# Side-chain changes in a minibinder for a LAGLIDADG protein

The target is a homing endonuclease LAGLIDADG domain-containing protein from Bacteria candidate phyla, possibly a single domain of it.

Target sequence: MLLSGEYIAGFVDGEGCFSITIGKHHTTKNRLDPRLNFEIELRGDDREVLEMIAETLGCGRIYELNYDRYGWYPHVKLKISGIKDIAEKIIPFFRKYSLFAKKRFSFEIFCQAAKVFEDKQHLTKEGIEKLIYLKTQMNKYSSRSSIRQGAGKPRARREES

Starting binder sequence: GEIEMRFRFRLRGREFELVLSLPRGRRFSFRERFRIARENHRRFRRFNRRLLRFRRENKNLSEREKEEIQEAFAEAGRLYRRILALLFGS

Predicted structure:
């Protein structure tokens, strides 16, 4: 089932996350591997809404997150990290259906980071320095004051199962 | 009091209700805004889960009934965004 753009924008204001990650290259320790991510992580019993969001956005992959080692309820995560989908689908979507408060500012910084990738500068020294700076600015808006339910804090057992 | 926004949806003898609200007042502190948003988010998510369960349990819905469910999701989204706009939009 397709969802309205206003529904998805409201959902993402509460549950969505834009991020810049800068990891080490898997084969060369002195090389950085920047990535852009848009994610929604929910309890596993909420998989169906993530499927509808992905269908409506026309992109993204859904991952199951297993927390059995800790006795915690499993989660599901919708993730979009390809620059083509981000530039052509994610960014235009949230320009049309605006986000509020800190999420709006996080999104605007995310757009600046996407431009670095689109200009193919994300692996240059100057581009990586800009992405590090943007990541630092974005972290100011992803503090614990978010209304997002604890994505990195899974519940110990299923509610009402 | 409170400012309330209500949406009721009925289909096949099942009734679904979304009630979103915020306290009346001229200003909310930073902490209050997030507390209110979090509570309304829980109500929005509960409505969503109940409506999805109904859709899952009734696989033989007519095209009109599917359209009514889609509009119910859209209206829930509009109400929730209105709450967020009142809390963070100024």
């Amino acid at each position: 089932m397709l969802l309205s753009g206003e529904y998805i924008a409201g959902f993402v204001d509460g549950e969505g996350c834009f991020s810049i990650t800068i990891g080490k290259h898997h084969t060369t320790k002195n090389r950085l591997d920047p990535r852009l991510n848009f994610e929604i992580e929910l309890r596993g019993d909420d998989r169906e809404v993530l499927e509808m969001i992905a269908e409506t956005l026309g992109c993204g992959r859904i991952y199951e997150l297993n927390y059995d080692r800790y006795g915690w309820y499993p989660h599901v995560k919708l993730k979009i990290s390809g620059i083509k989908d981000i530039a052509e689908k994610i960014i235009p979507f949230f320009r049309k259906y605006s986000l509020f408060a800190k999420k709006r500012f996080s999104f605007e910084i995310f757009c600046q980071a996407a431009k670095v990738f689109e200009d193919k500068q994300h692996l240059t020294k100057e581009g990586i320095e800009k992405l590090i700076y943007l990541k630092t600015q974005m972290n100011k808006y992803s503090s614990r004051s978010s209304i997002r339910q604890g994505a990195g804090k899974p519940r110990a057992r299923r509610e009402e199962s | 009091g409170e400012i309330e926004m209500r949406f009721r949806f009925r289909l096949r003898g099942r009734e679904f209700e979304l009630v979103l609200s915020l306290p009346r007042g001229r200003r909310f502190s930073f902490r209050e805004r997030f507390r209110i948003a979090r509570e309304n988010h829980r109500r929005f998510r509960r409505f969503n889960r109940r409506l999805l369960r109904f859709r899952r349990e009734n696989k033989n819905l007519s095209e009109r009934e599917k359209e009514e469910i889609q509009e119910a999701f859209a209206e829930a989204g509009r109400l929730y965004r209105r709450i967020l706009a009142l809390l963070f939009g100024s």

Every structure and binding outcome here is a computed prediction, with no experimental measurement behind it.

## 1. Tyr80→Phe

Tyr80, in the binder's second helix, rests on target Gly10. With phenylalanine here, the variant scores below its parent, the starting design. The ring keeps Gly10 and adds target Ile147, while binder Phe34 gains target Lys102. The lost hydroxyl may matter, but these contacts do not explain the decline.

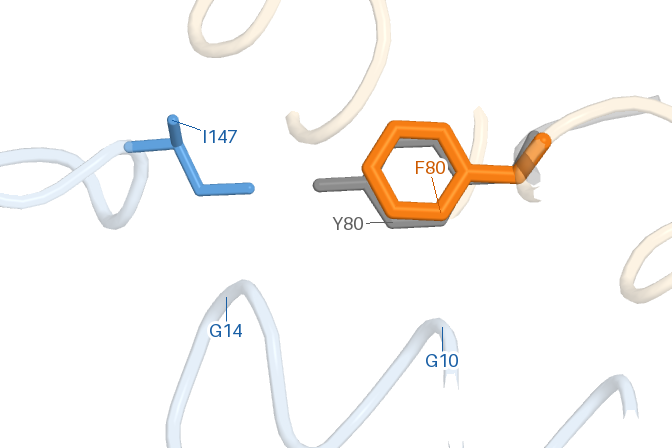
Tyr80→Phe beside target Gly10, Gly14 and Ile147, with the old side chain gray, the new one orange and target residues blue. Throughout, dashed lines are the polar contacts of just the one model drawn; a bond that most other predictions lack is treated as absent in the text.

## 2. Arg45→Tyr and Phe73→Val

In the binder's first helix, Arg45 lies against target Phe11 and forms a salt bridge with Asp46. Phe73, in the second, covers target Met1, Leu3 and Tyr7. The predicted effect is strongly negative, and no reliable binding arrangement emerges. Losing the charge, the large hydrophobic ring or both could be responsible.

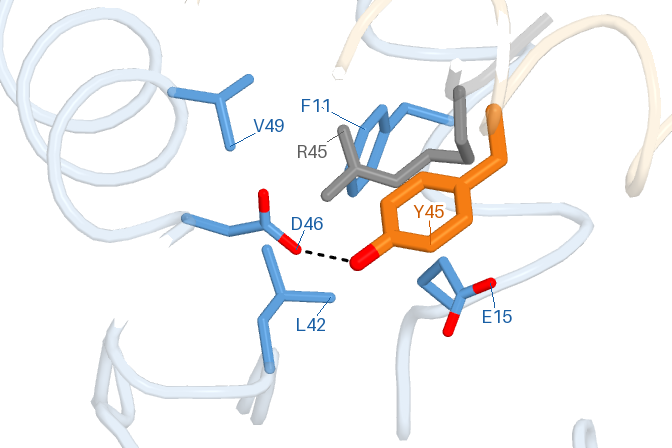
Arg45→Tyr with target Phe11, Glu15, Leu42, Asp46 and Val49.

## 3. Gln70→Trp and Gly77→Leu

Both positions lie in the binder's second helix. Gln70 touches target Met1 and hydrogen-bonds to the Leu2 backbone, while Gly77 grazes target Glu6 and Tyr7. The variant scores far below the parent and cannot be placed confidently on the target. Either enlargement might crowd the interface.

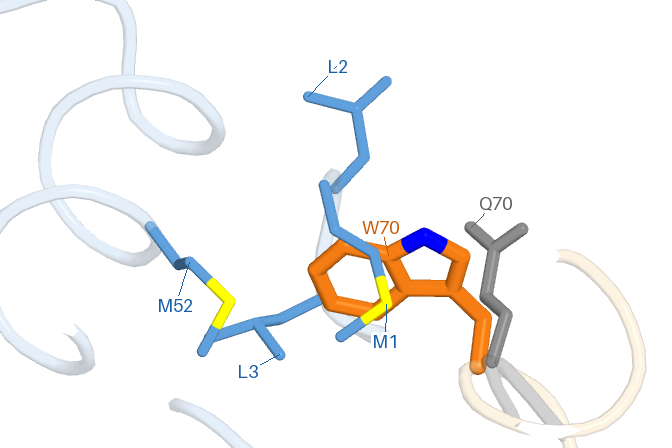
Gln70→Trp, overlaid on the parent's pose, near target Met1, Leu2, Leu3 and Met52.

## 4. Phe7→Tyr and Gln70→Arg

Binder Phe7, in the first strand, has no lasting target contact, whereas Gln70 meets the target's Met1 and Leu2. This pair is predicted to boost binding, and the variant becomes the parent. Binder Tyr7 also makes no lasting contact, Arg70 only brushes Met1 and Leu2, and binder Phe34 loses target Ser146. The contacts leave the gain unexplained, and neither mutation can be credited alone.

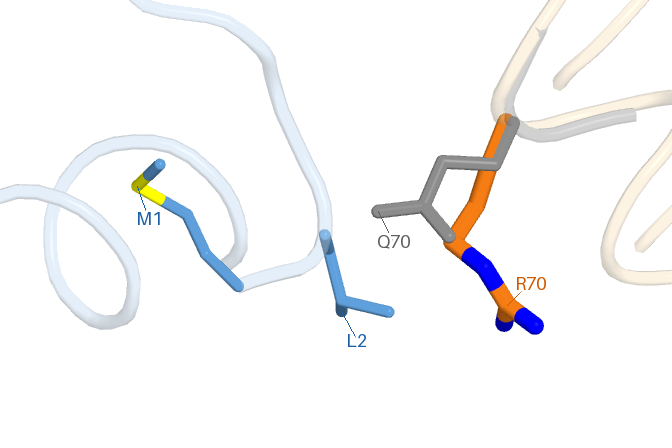
Gln70→Arg next to target Met1 and Leu2.

## 5. Phe73→Leu

In the new parent, binder Phe73 sits against target Leu3 and Tyr7. Leucine has a negative predicted effect. It retains Tyr7 but loses Leu3, suggesting that a shorter, branched side chain cannot span the patch that the ring covers.

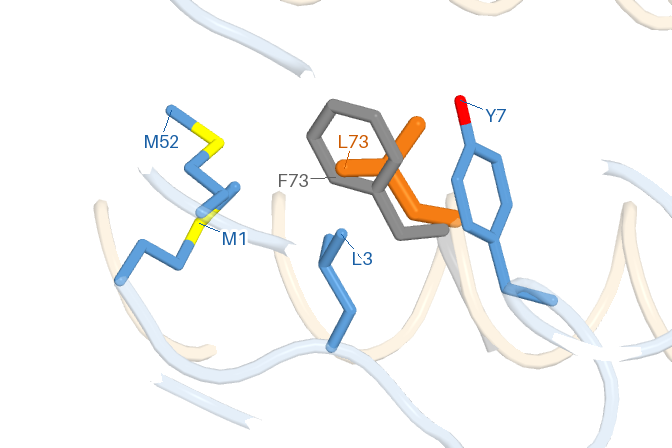
Phe73→Leu among target Met1, Leu3, Tyr7 and Met52.

## 6. Arg56→Ala and Leu84→Asn

Arg56, in the binder's first helix, pairs with the charge of target Glu48. Leu84, in the second, contacts target Asp13 and Phe100. Together the mutations are predicted to diminish binding sharply. Ala56 makes no lasting contact, binder Arg55 also loses its salt bridge to Glu48, and Asn84 keeps only Phe100. Both the missing charge pairs and a polar amide against an aromatic ring are plausible costs.

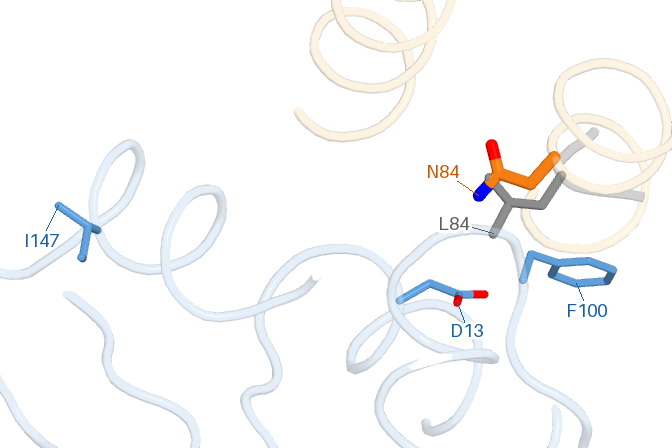
Leu84→Asn with target Asp13, Phe100 and Ile147.

## 7. Asn48→His

Asn48, in the binder's first helix, lies against target Tyr7 and hydrogen-bonds to it. The histidine variant scores far below the parent. It preserves both interactions and adds target Val49, so lost contacts are not the explanation. The larger ring may fit poorly in a tight space.

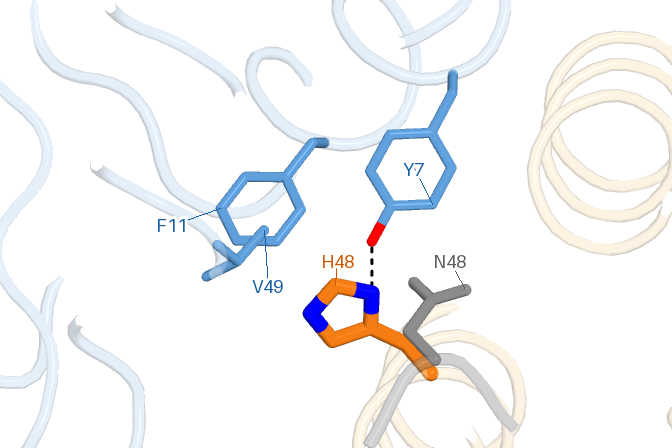
Asn48→His beside target Tyr7, Phe11 and Val49.

## 8. Phe73→Tyr

This mutation adds a hydroxyl to the binder ring that covers target Leu3 and Tyr7. The predicted effect is strongly negative. Tyr73 keeps both partners, but binder Arg55 loses its salt bridge to target Glu48. A polar tip may be unwelcome in this hydrophobic patch and may shift the neighboring helix.

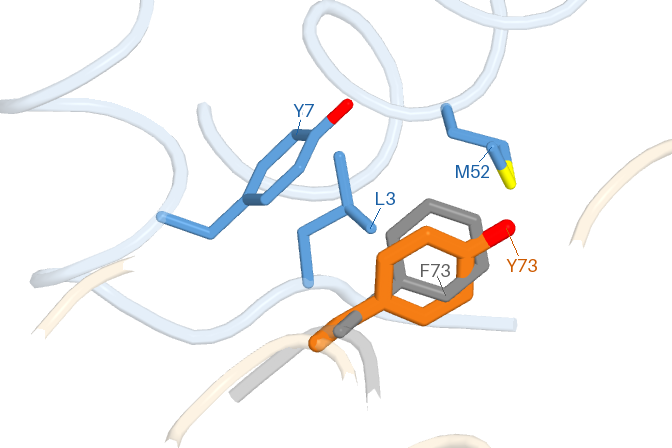
Phe73→Tyr with target Leu3, Tyr7 and Met52.

## 9. His41→Arg and Phe88→Tyr

His41, in the binder's first helix, touches target Gly14 and Glu15 and hydrogen-bonds to the latter. Phe88, late in the second helix, rests on the target loop at Phe100 and Ala101. The variant scores above the parent and replaces it. Arg41 gives up Glu15 but contacts Gly14 and hydrogen-bonds to its backbone, while Tyr88 keeps both loop contacts. Glycine leaves its backbone accessible, which may suit a long hydrogen-bond donor, though either mutation could supply the gain.

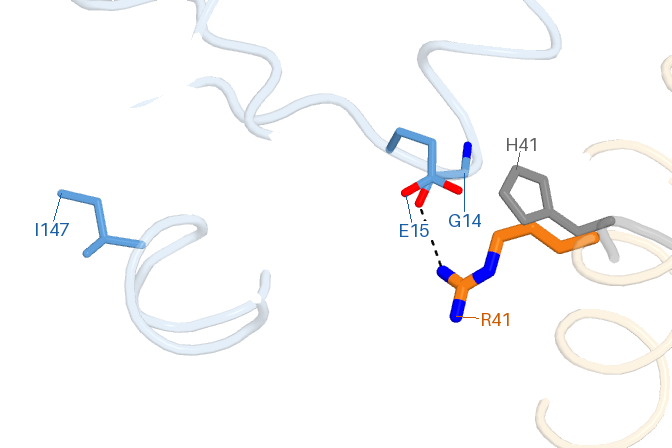
His41→Arg near target Gly14, Glu15 and Ile147.

## 10. Arg45→Gln and Ala74→Leu

Binder Arg45 now lies against target Phe11 and Glu15, with salt bridges to Glu15 and Asp46. Ala74, in the binder's second helix, just reaches target Ser4. Predicted binding is greatly diminished, and the placement becomes uncertain. Neutral glutamine cannot form salt bridges, and leucine may be too large for its site.

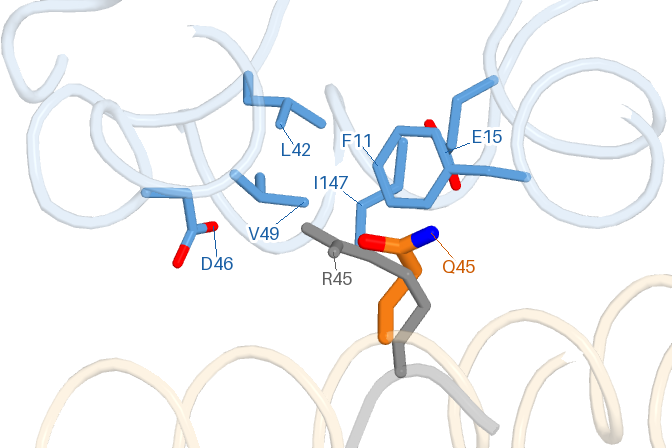
Arg45→Gln with target Phe11, Glu15, Leu42, Asp46, Val49 and Ile147.

## 11. Arg45→Tyr and Arg78→Tyr

Binder Arg45 engages target Phe11, Glu15 and Asp46, while Arg78, in the second helix, leans on target Glu6. This variant scores far below the parent and yields no trustworthy complex. Both mutations remove positive charge facing acidic residues, a likely penalty. Every Arg45 replacement so far fares badly, but each comes with another mutation.

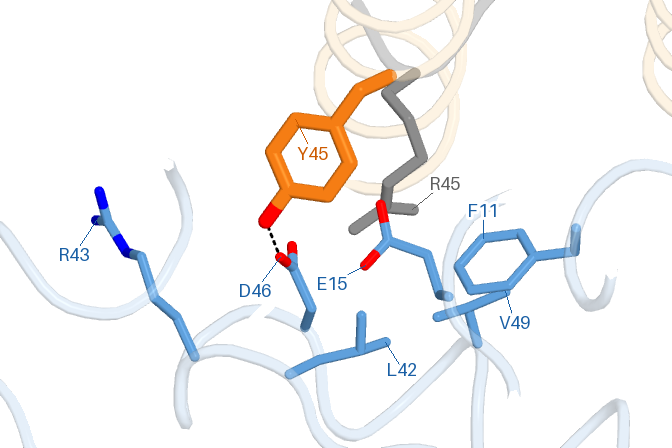
Arg45→Tyr among target Phe11, Glu15, Leu42, Arg43, Asp46 and Val49.

## 12. Arg41→Thr and Arg78→Tyr

Binder Arg41 hydrogen-bonds to the backbone of target Gly14, and Arg78 contacts target Glu6. The predicted effect is strongly negative, leaving the binder's position unresolved. Threonine is probably too short to reach Gly14, and tyrosine offers Glu6 no complementary charge. Their separate costs are unknown.

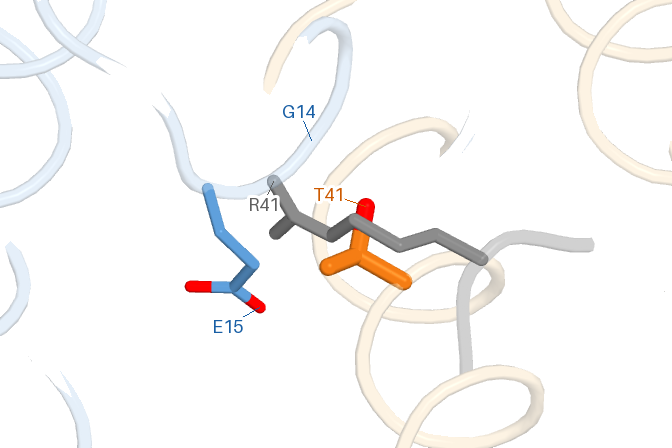
Arg41→Thr near target Gly14 and Glu15.

## 13. Ala37→Phe

Ala37, in the binder's first helix, has no lasting target contact in this parent. Phenylalanine is predicted to boost binding and is carried forward. Its ring settles on target Gly14, probably covering exposed backbone that a methyl group cannot reach.

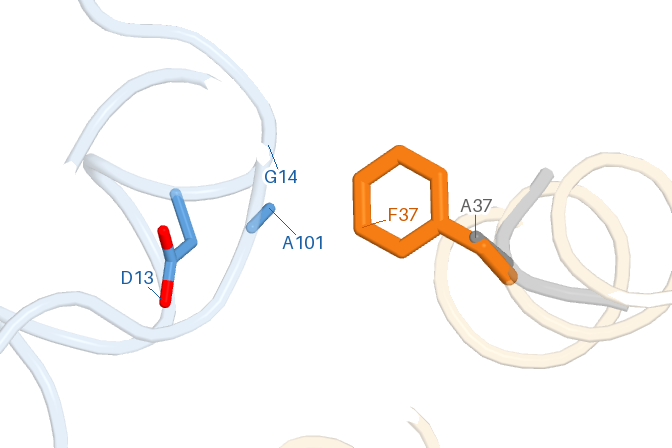
Ala37→Phe beside target Asp13, Gly14 and Ala101.

## 14. Glu39→Arg and Arg82→Ala

Neither Glu39, in the binder's first helix, nor Arg82, in its second, steadily touches the target. The variant scores about level with the parent, which is retained. The new residues likewise lack lasting contacts, although binder Arg81 loses target Gly10. Lying outside the interface probably makes these positions tolerant.

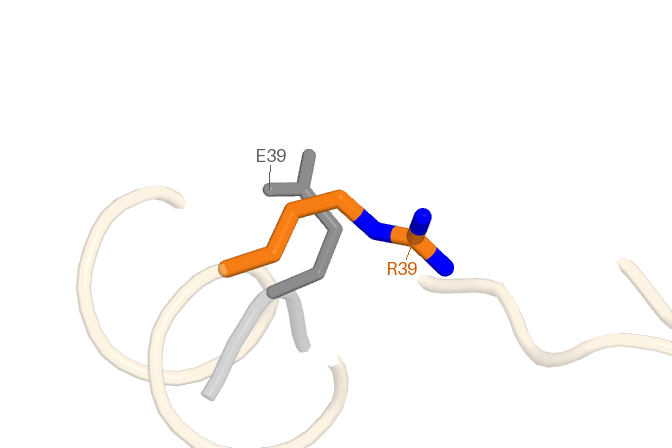
Glu39→Arg, with no target residue close enough to be drawn.

## 15. Phe34→Glu and Asn48→Gly

Both positions belong to the binder's first helix. Phe34 no longer has a lasting target contact, while Asn48 touches and hydrogen-bonds to target Tyr7. The predicted effect is positive, and both mutations are kept.

Glu34 makes no lasting contact, and Gly48 only skims target Tyr7. Elsewhere, binder Phe37 gains target Ala101, and binder Arg55 and Arg70 gain target Leu2. Binder Arg70 and Phe73 lose target Met1, and binder Leu52 loses target Glu48. Removing the side chain at 48 may let the helices settle differently, consistent with histidine's poor showing there, but Glu34 could also contribute.

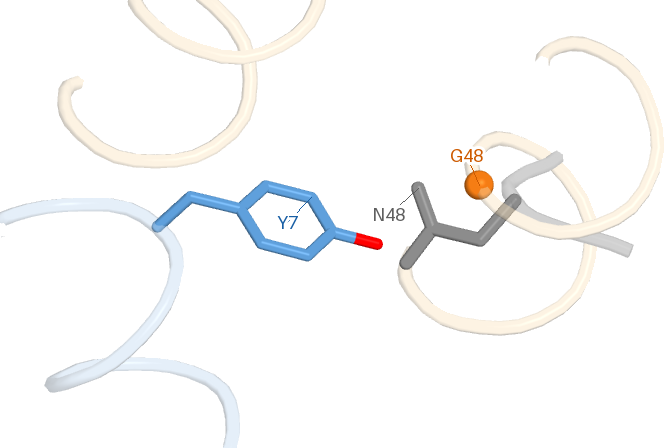
Asn48→Gly next to target Tyr7.

## The final design

Variant 15 is the best overall, scoring far above the start with a confidently predicted interface. It carries Phe7→Tyr, Phe34→Glu, Ala37→Phe, His41→Arg, Asn48→Gly, Gln70→Arg and Phe88→Tyr.

Final binder sequence: GEIEMRYRFRLRGREFELVLSLPRGRRFSFRERERIFRENRRRFRRFGRRLLRFRRENKNLSEREKEEIREAFAEAGRLYRRILALLYGS

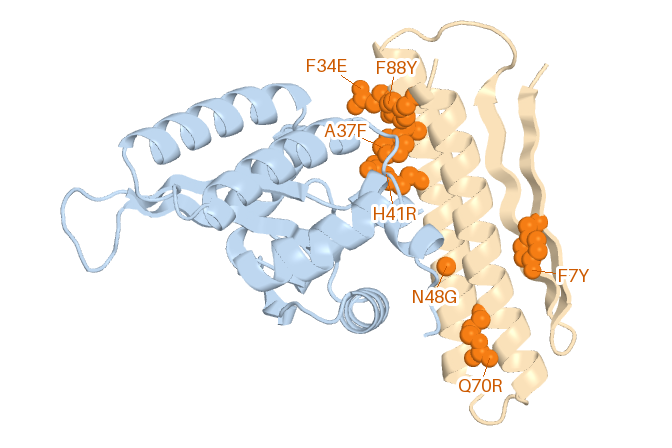
The final complex, with the target pale blue, the binder pale orange and side chains that differ from the start as orange spheres.

## What the target asks of a binder

The predictions favor a pair of helices that combine hydrophobic packing with arginines facing the target's acidic residues. In the final model, binder Arg45 pairs with target Glu15 and Asp46, Arg49 with Asp46, Arg56 with Glu48, and Arg78 with Glu6. Binder Arg41 and Arg81 hydrogen-bond to the target backbone at Gly14 and Ser98, respectively, although Arg41 lies near the like charge of target Arg155.

The clearest packing preferences come from single mutations. Binder position 73 favors phenylalanine over leucine or tyrosine against target Leu3 and Tyr7. Position 80 favors tyrosine over phenylalanine on target Gly10. Position 37 favors phenylalanine over alanine, its ring ending up on target Ala101. Binder Leu84, Ala85 and Tyr88 cover target Phe100, while Phe44 on target Tyr7 and Phe11, and Leu52 on target Val49 and Met52, add packing that no variant tests.

The predictions also favor a small residue at binder position 48. With less certainty, because the mutations come in pairs, they argue against bulk at 74 and 77, tryptophan at 70, a polar residue at 84, and neutral replacements for the arginines at 41, 45, 56 and 78. Extra contacts alone are a poor guide, since both Phe80 and His48 touch more of the target yet diminish predicted binding.